Mutating a nanobody against a Bacteroidota HMA domain-containing protein

The surface this nanobody covers is made of one face of a helix, rich in alanine, and a neighbouring beta strand with a loop at either end. It belongs to an HMA domain-containing protein from Bacteroidota, and the sequence used may be a single domain of that protein. The structures here are computed rather than measured, and so is every verdict on whether a mutation strengthens, weakens or preserves binding.

Target sequence: MIEVFRTNIDTVKEAAVMAGKLAEKLPGSRINFDLEDCDRVLRVEAAFVCPEEVRGLLLASGYHCERLD

Starting nanobody (VHH): QVQLQESGGGLVQAGGSLRLSCAASGTIFDDDKMGWYRQAPGKEREFVAAITRGGITKYADSVKGRFTISRDNAKNTVYLQMNSLKPEDTAVYYCAVFDDDEDTLRVDYYWGQGTQVTVSS

This is the structural model for those sequences.
Amino acid sequence: MIEVFRTNIDTVKEAAVMAGKLAEKLPGSRINFDLEDCDRVLRVEAAFVCPEEVRGLLLASGYHCERLD
Amino acid sequence: QVQLQESGGGLVQAGGSLRLSCAASGTIFDDDKMGWYRQAPGKEREFVAAITRGGITKYADSVKGRFTISRDNAKNTVYLQMNSLKPEDTAVYYCAVFDDDEDTLRVDYYWGQGTQVTVSS
């Protein structure tokens, strides 16, 4: 299962911190940020992904997170 | 895509040794780090050890002198030699691959499913 999100994360350092936080909640996952993309795309691949949980984790750190279809 | 295959976990008596292995397959970046984290029931996941492709290592204070991380770059495999095991080392051990690239503006973190290590008294 792959869920894709638009974010406003601008730096590799910020994305790396956020990837670590996401990985704590999602064992067996892949967490990918592509910050060259105009949407600053976050991709989360795991057996199960709850989009609301991902959005909540980003919001708690002060970032925008919008699920992309 | 990178796939992670962990092995080597099990049940061991205190003072014993185990060697964990994690093979990564698929496309691997040149300056990736590989490492191990662990999580005991009801606790947060904690860092154990990491190694760069160039062989630079880091260890958590709780495992220094007892655990040794190594990697075989030709096989894209990371190892964790765990000696002098204690009951507090009991946890699920997760293999991880990290690639942070400031030039391409990418972060790519892969996590295994974990392997159980149980250390009995």
């Amino acid at each position: 299962m792959i869920e894709v999100f638009r974010t406003n994360i601008d730096t590799v350092k910020e994305a790396a911190v956020m990837a670590g936080k996401l990985a704590e909640k999602l064992p067996g996952s892949r967490i990918n940020f592509d910050l060259e993309d105009c949407d600053r795309v976050l991709r989360v691949e795991a057996a199960f992904v709850c989009p609301e949980e991902v959005r909540g984790l980003l919001l708690a750190s002060g970032y925008h997170c919008e699920r992309l279809d | 895509q990178v796939q992670l295959q962990e092995s080597g976990g099990g049940l061991v008596q205190a003072g014993g040794s185990l060697r964990l292995s994690c093979a990564a397959s698929g496309t691997i970046f040149d300056d990736d780090k590989m490492g191990w984290y662990r999580q005991a029931p009801g606790k947060e996941r904690e860092f154990v050890a990491a190694i760069t492709r160039g062989g630079i290592t880091k260890y958590a204070d709780s495992v220094k002198g007892r655990f040794t991380i190594s990697r075989d770059n030709a096989k894209n495999t990371v190892y964790l030699q765990m000696n002098s095991l204690k009951p507090e080392d009991t946890a699920v051990y997760y293999c991880a691959v990290f690639d942070d690239d400031e030039d391409t503006l990418r972060v790519d973190y892969y996590w295994g499913q974990g392997t159980q290590v149980t250390v009995s008294s």

Residues are numbered sequentially along each chain, not by an antibody convention. In the starting model, CDR3 and the framework just after it run alongside the target's strand. Binder residues Leu105, Val107, Tyr109, Trp111 and Gly112 form main-chain hydrogen bonds with target Leu35, Phe33, Ile31, Ser29 and Gly28, respectively, much as strands pair in a sheet. Every mutation below is in the binder. Each variant is built on, and compared with, the best design so far, which I call the reference.

1. With Asp100Phe and Leu105Tyr together, the nanobody's predicted hold on the target is looser than that of the starting reference. In CDR3, Asp100 only grazes target Val12 and Ala16, while Leu105 rests against target Leu35 and Glu36. The variant cannot be placed reliably, so its contacts are unknown. Two aromatic rings may be too much bulk here, but we cannot apportion the loss between them.

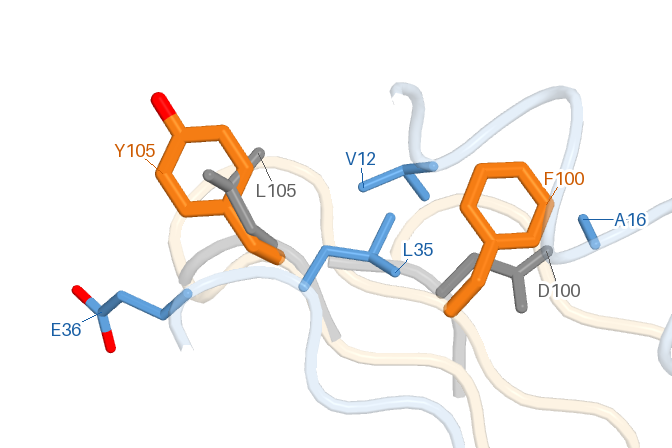
Leu105Tyr and Asp100Phe near target Val12, Ala16, Leu35 and Glu36, with old side chains gray, new ones orange and target residues blue. Dashes in these pictures mark polar contacts in a single prediction; only those that persist from model to model count as bonds in the text.

2. For Leu105Ile with Arg106Phe, computed affinity falls far below the reference. Leu105 pairs its backbone with target Leu35, and Arg106 has only glancing contact with target Val12, Phe33 and Asp34. No dependable binding geometry emerges for the variant. Isoleucine branches closer to the backbone than leucine and might pack differently, while phenylalanine replaces a charge with an oily ring. Either could be responsible.

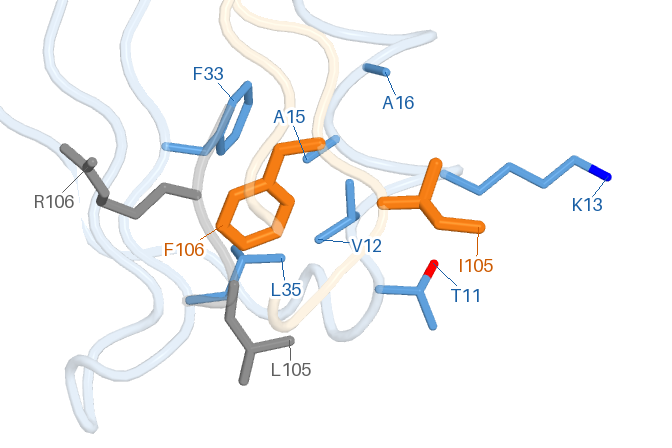
Leu105Ile and Arg106Phe laid onto the earlier design's pose, among target Thr11, Val12, Lys13, Ala15, Ala16, Phe33 and Leu35.

3. Asp101Val is predicted to be harmful for binding. Asp101, also in CDR3, hardly reaches target Val12, yet the valine variant has no well-defined position on the target. The contacts do not explain this. Possibly the aspartate helps shape the loop, which a branched hydrophobic residue would do differently.

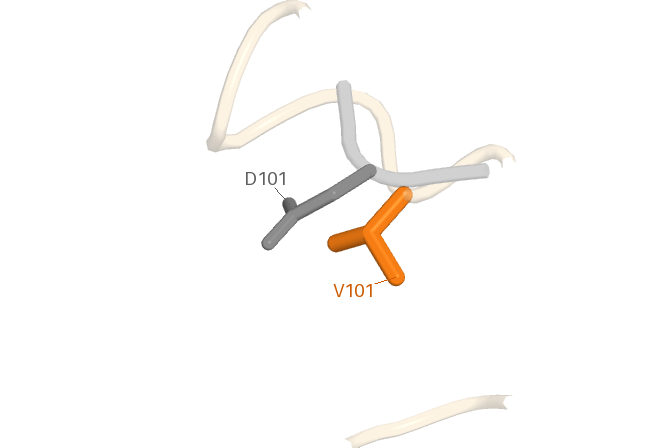
Asp101Val, with no target residue close enough to be drawn.

4. When Asp108Glu is made, modelled affinity slips. Asp108 sits in the paired stretch of CDR3, where it forms a salt bridge with target Arg30 and lies against target Asn32. The variant's placement is uncertain. Since glutamate keeps the charge and adds only a methylene, I infer that the reach of the side chain matters as well as its charge.

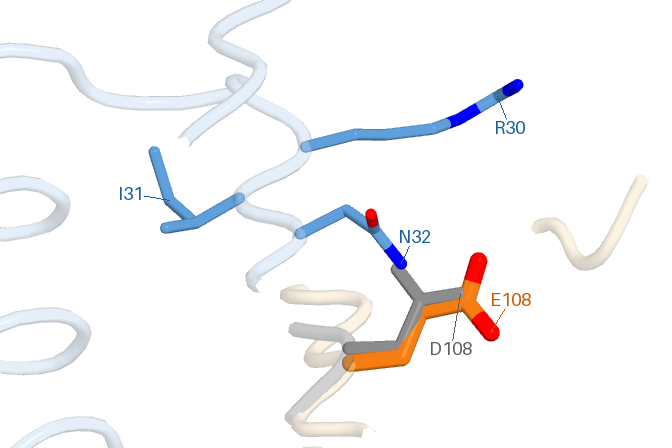
Asp108Glu beside target Arg30, Ile31 and Asn32.

5. Judged against the reference, Asp100Asn has a predicted hold that is neither firmer nor looser. Asparagine brushes target Val12 and Ala16 just as aspartate does. The two residues are nearly the same size, and these nonpolar neighbours offer no charge partner, so the negative charge seems dispensable. The starting design remains the reference.

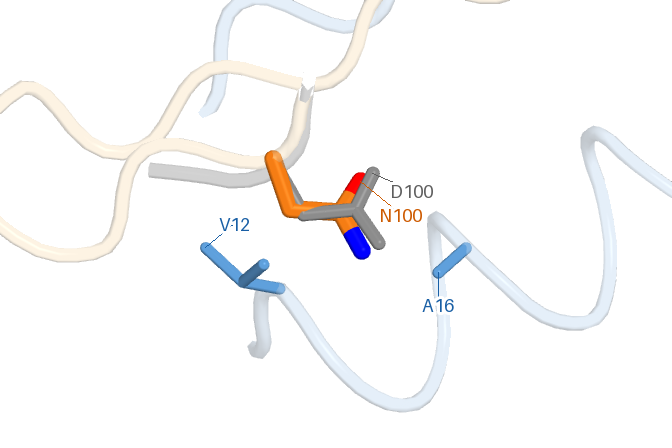
Asp100Asn near target Val12 and Ala16.

6. With Leu105Ile and Tyr110Phe, predicted affinity is greatly diminished. In the reference, Leu105 covers target Leu35 and Glu36, and Tyr110 both lies against target Arg30 and hydrogen-bonds to it. Phenylalanine lacks the hydroxyl, though the modelled complex is too uncertain to show what follows from that. Leu105Ile has now appeared in two large losses, which makes it suspect, but neither variant tests it alone.

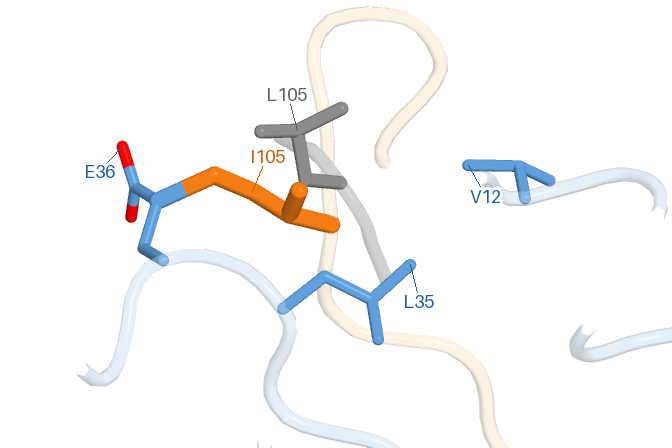
Leu105Ile near target Val12, Leu35 and Glu36.

7. Tyr110Leu is computed to be beneficial for binding, and this variant becomes the reference. Leucine gives up the hydrogen bond to target Arg30 but stays in contact with that residue. Arginine has an aliphatic stem against which a hydrophobic side chain can settle, so the packing may matter more than the hydrogen bond. The contacts do not say why leucine should actually come out ahead.

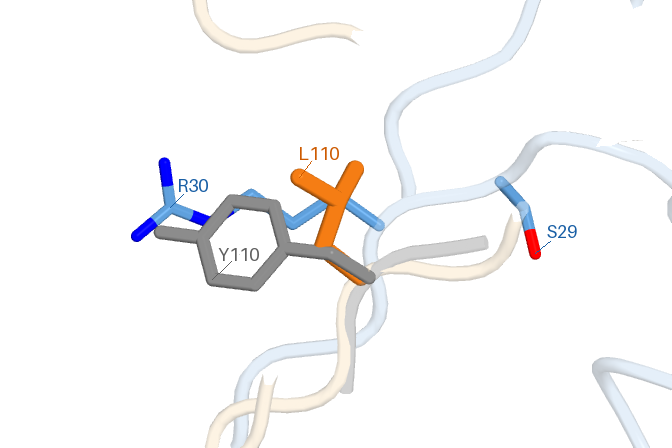
Tyr110Leu beside target Ser29 and Arg30.

8. Where Asp103Glu is introduced, predicted affinity is preserved. Neither residue makes a persistent contact with the target from this part of CDR3. The same substitution is costly at position 108, but here there is no salt bridge to the target to disturb, which probably accounts for the tolerance. The mutation is not kept.

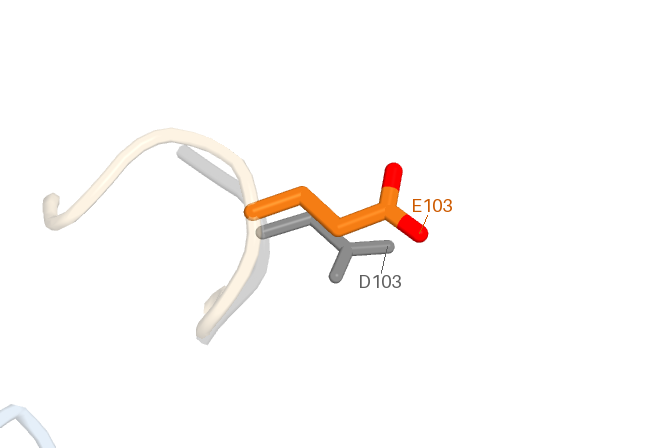
Asp103Glu, with no target residue near enough to appear.

9. Phe29Ala combined with Leu110Tyr gives a firmer predicted hold than the reference, and both mutations are carried forward. Binder Phe29, in CDR1, only skims target Arg30, and alanine makes no lasting contact at all. The restored Tyr110 again packs against Arg30 and hydrogen-bonds to it. Removing the CDR1 ring might leave more room around that arginine, though this comparison alone does not separate the two changes. The new reference differs from the start only by Phe29Ala.

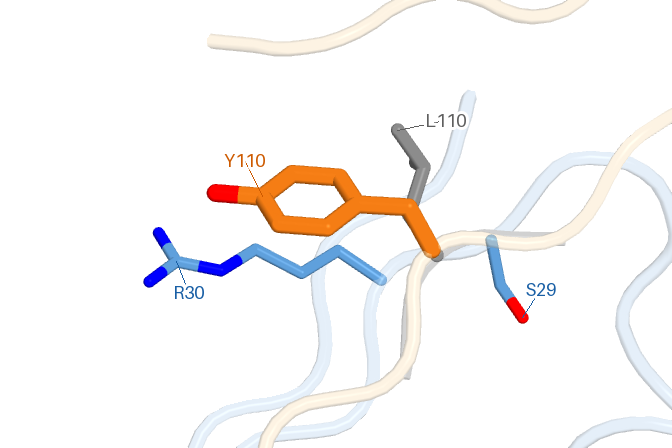
Leu110Tyr beside target Ser29 and Arg30.

10. For Asp108Leu, computed affinity is far lower than the reference's. Asp108 at this stage has its salt bridge to target Arg30 and a hydrogen bond to target Asn32, against which it also packs. A leucine side chain can make neither polar interaction, and no credible complex is obtained. Taken with the glutamate result, this suggests that the site wants a carboxylate on a short side chain.

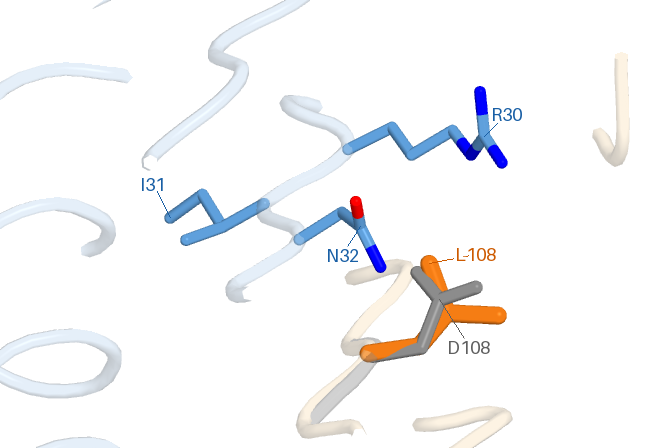
Asp108Leu beside target Arg30, Ile31 and Asn32.

11. Tyr110Leu, now made alongside Ala29, is predicted to be inconsequential for binding, so tyrosine stays. Leucine again keeps the packing on target Arg30 without the hydrogen bond, and the main-chain bond between binder Gly112 and target Gly28 is also lost. Leucine's earlier advantage thus appears to depend on the background. Because the two residues are level here, the gain in variant 9 most likely comes from Phe29Ala.

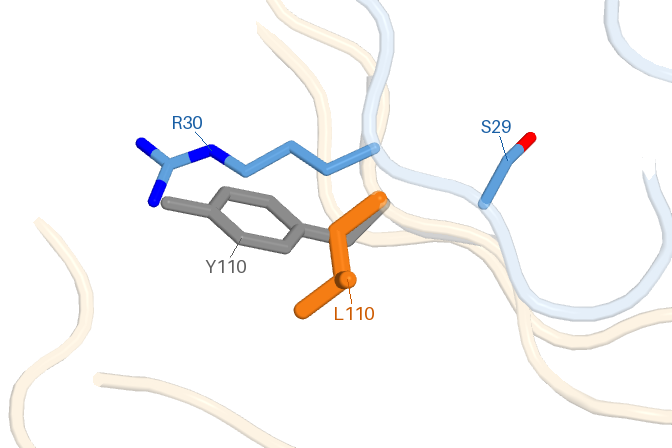
Tyr110Leu next to target Ser29 and Arg30.

12. When Tyr109Ile is made, modelled affinity drops. Tyr109 pairs its backbone with target Ile31 and lays its ring on Ala16 and Ala19 of the target helix. Isoleucine keeps the pairing and the Ala19 contact but exchanges Ala16 for Ile31. Elsewhere, binder Val107 picks up target Ala16, binder Trp111 gains a hydrogen bond to the backbone of target Ser29, and binder Arg45 shifts its packing from target Ala23 to Pro27. Binder Gln1 and Gln39 lose touch with target Glu45 and Glu24, respectively. A flat ring may cover the helix's small methyl groups better than a branched chain does.

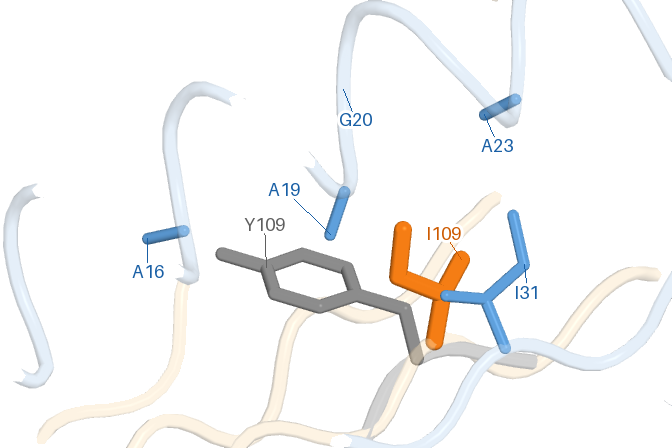
Tyr109Ile among target Ala16, Ala19, Gly20, Ala23 and Ile31.

13. Against the reference, the Tyr110Val variant's predicted hold is looser. Valine still touches target Arg30 but cannot hydrogen-bond to it through its side chain. Leucine loses that bond without penalty, so the bond alone is an unlikely explanation. More plausibly, the shorter valine covers too little of the arginine.

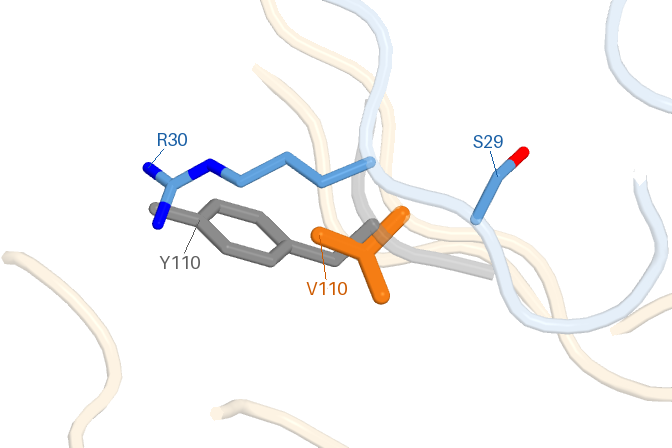
Asp-free view aside, Tyr110Val is shown beside target Ser29 and Arg30.

14. With Asp100Tyr, predicted affinity is sharply diminished. Where aspartate grazes target Val12 and Ala16, tyrosine packs properly on Val12. Binder Tyr109 also gains contact with target Gly20, and binder Val107 a backbone hydrogen bond to target Asn32. However, the framework loses the hydrogen bond from Gln1 to target Glu45, along with the packing of Gln39 on target Glu24 and of Arg45 on target Ala23. The ring may nudge the nanobody into a poorer fit. A size limit would agree with the neutral asparagine and with the loss in the variant containing Phe100.

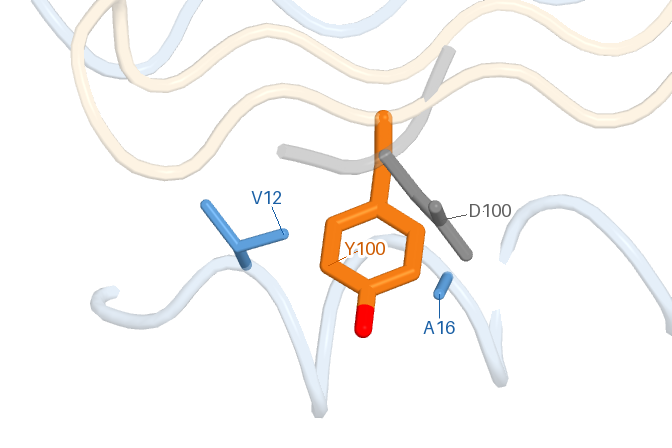
Asp100Tyr near target Val12 and Ala16.

15. Tyr109His is beneficial for modelled binding and joins the reference. Histidine keeps the packing on target Ala16 and Ala19 and the backbone bond to target Ile31. Binder Gln113 now meets target Gly28, while binder Gln39 and Arg45 give up their packing on target Glu24 and Ala23. Those same framework contacts vanish in variants 12 and 14, so their loss alone does not seem to decide the outcome. My reading is that a smaller ring, still flat unlike isoleucine, sits more comfortably against the helix.

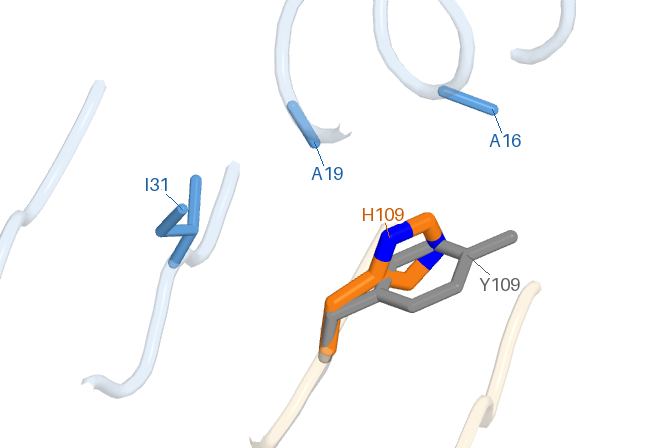
Tyr109His beside target Ala16, Ala19 and Ile31.

16. Where Thr104Ala and Tyr110Lys are made together, computed affinity falls steeply. Thr104 has only marginal contact with target Glu36, whereas Tyr110 lies on target Arg30 and hydrogen-bonds to it. The variant has no trustworthy docking arrangement. Repulsion between the lysine and that arginine is an obvious candidate, but a contribution from the alanine cannot be excluded.

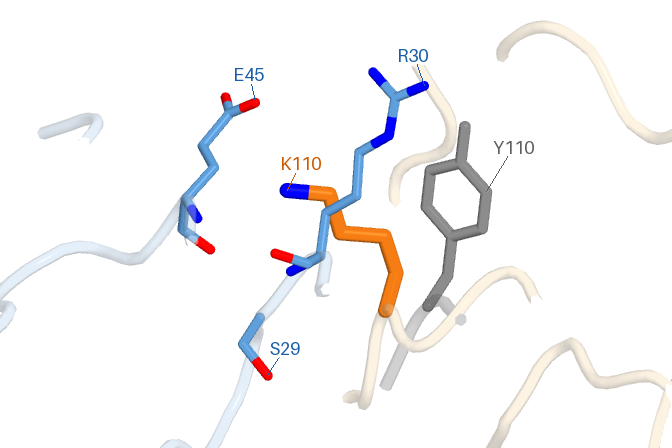
Tyr110Lys laid onto the earlier design's pose, near target Ser29, Arg30 and Glu45.

17. Compared with the reference, Val107Gln has a far looser predicted hold. Val107 nestles against target Val12, Ala15 and Phe33, where helix meets strand, and pairs its backbone with Phe33. With glutamine the binding mode is unresolved. A longer, polar side chain probably fits this hydrophobic patch badly, and burying its amide would leave hydrogen-bonding groups without partners.

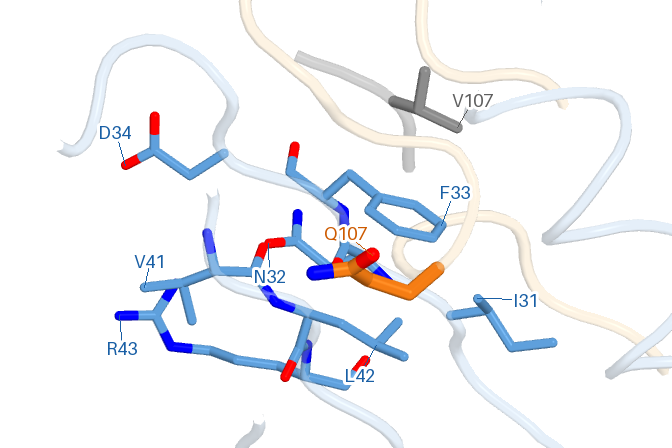
Val107Gln laid onto the earlier design's pose, with target Ile31, Asn32, Phe33, Asp34, Val41, Leu42 and Arg43.

18. For Val107Asn, modelled affinity is far below the reference. The valine's contacts with target Val12, Ala15 and Phe33 are again at stake, and again the variant cannot be positioned with any assurance. Asparagine is closer to valine in size, so length alone is unlikely to be the problem. Both amides are polar, and both lack the beta branching that suits valine to an extended strand.

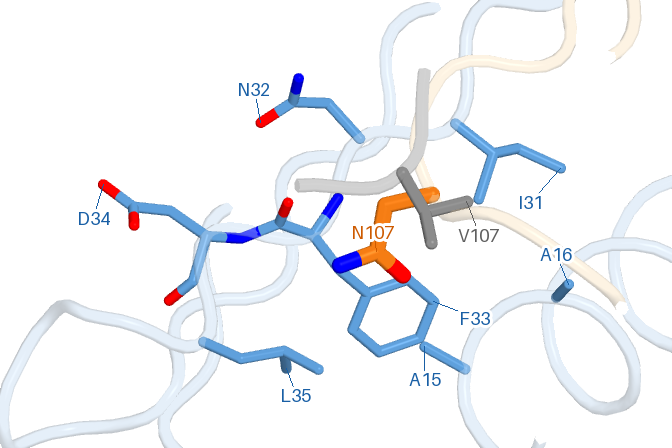
Val107Asn laid onto the earlier design's pose, with target Ala15, Ala16, Ile31, Asn32, Phe33, Asp34 and Leu35.

19. Thr104Arg is predicted to benefit binding, and the mutation is kept. Like threonine, arginine only brushes target Glu36, although binder Val107 regains its packing on target Ala16. A positive charge near that glutamate, in an acid-rich CDR3, could be electrostatically helpful. No salt bridge to the target appears at this position, however, so that remains a conjecture.

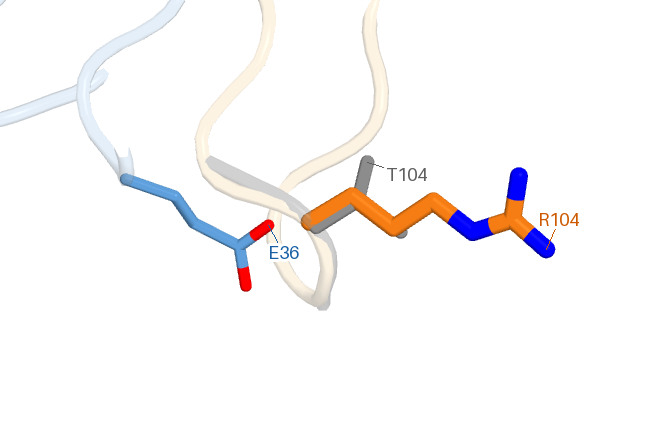
Thr104Arg near target Glu36.

The best design overall carries Phe29Ala, Thr104Arg and Tyr109His, with position 110 back at its original tyrosine. Its predicted binding is far better than that of the start, and its interface is modelled with confidence.

Final nanobody: QVQLQESGGGLVQAGGSLRLSCAASGTIADDDKMGWYRQAPGKEREFVAAITRGGITKYADSVKGRFTISRDNAKNTVYLQMNSLKPEDTAVYYCAVFDDDEDRLRVDHYWGQGTQVTVSS

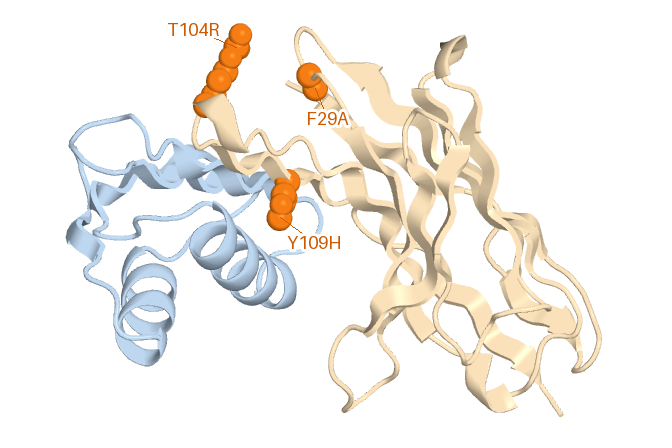
The whole final complex, with the target pale blue, the binder pale orange and side chains that differ from the start as orange spheres.

For this target, the predictions favor a binder that pairs its backbone along the strand and adjoining loops, from target Gly28 to Leu35, using binder positions 105, 107, 109, 111 and 112. On the helix side, they favor hydrophobic valine at 107 against target Val12, Ala15, Ala16 and Phe33, and a compact ring, histidine, at 109 over target Ala16 and Ala19. Around target Arg30 and Asn32, they favor aspartate at 108, with tyrosine or leucine at 110 to cover the arginine. Leu105 is best retained, though it is never mutated alone. At the margins, arginine at 104 and alanine at 29 are preferred, and position 100 does best with a small polar residue.

The predictions argue against amides at 107, glutamate or leucine at 108, isoleucine at 109, valine at 101 or 110, and a bulky aromatic at 100. Lysine at 110 and isoleucine at 105 also deserve caution, although the evidence against them comes only from double mutants.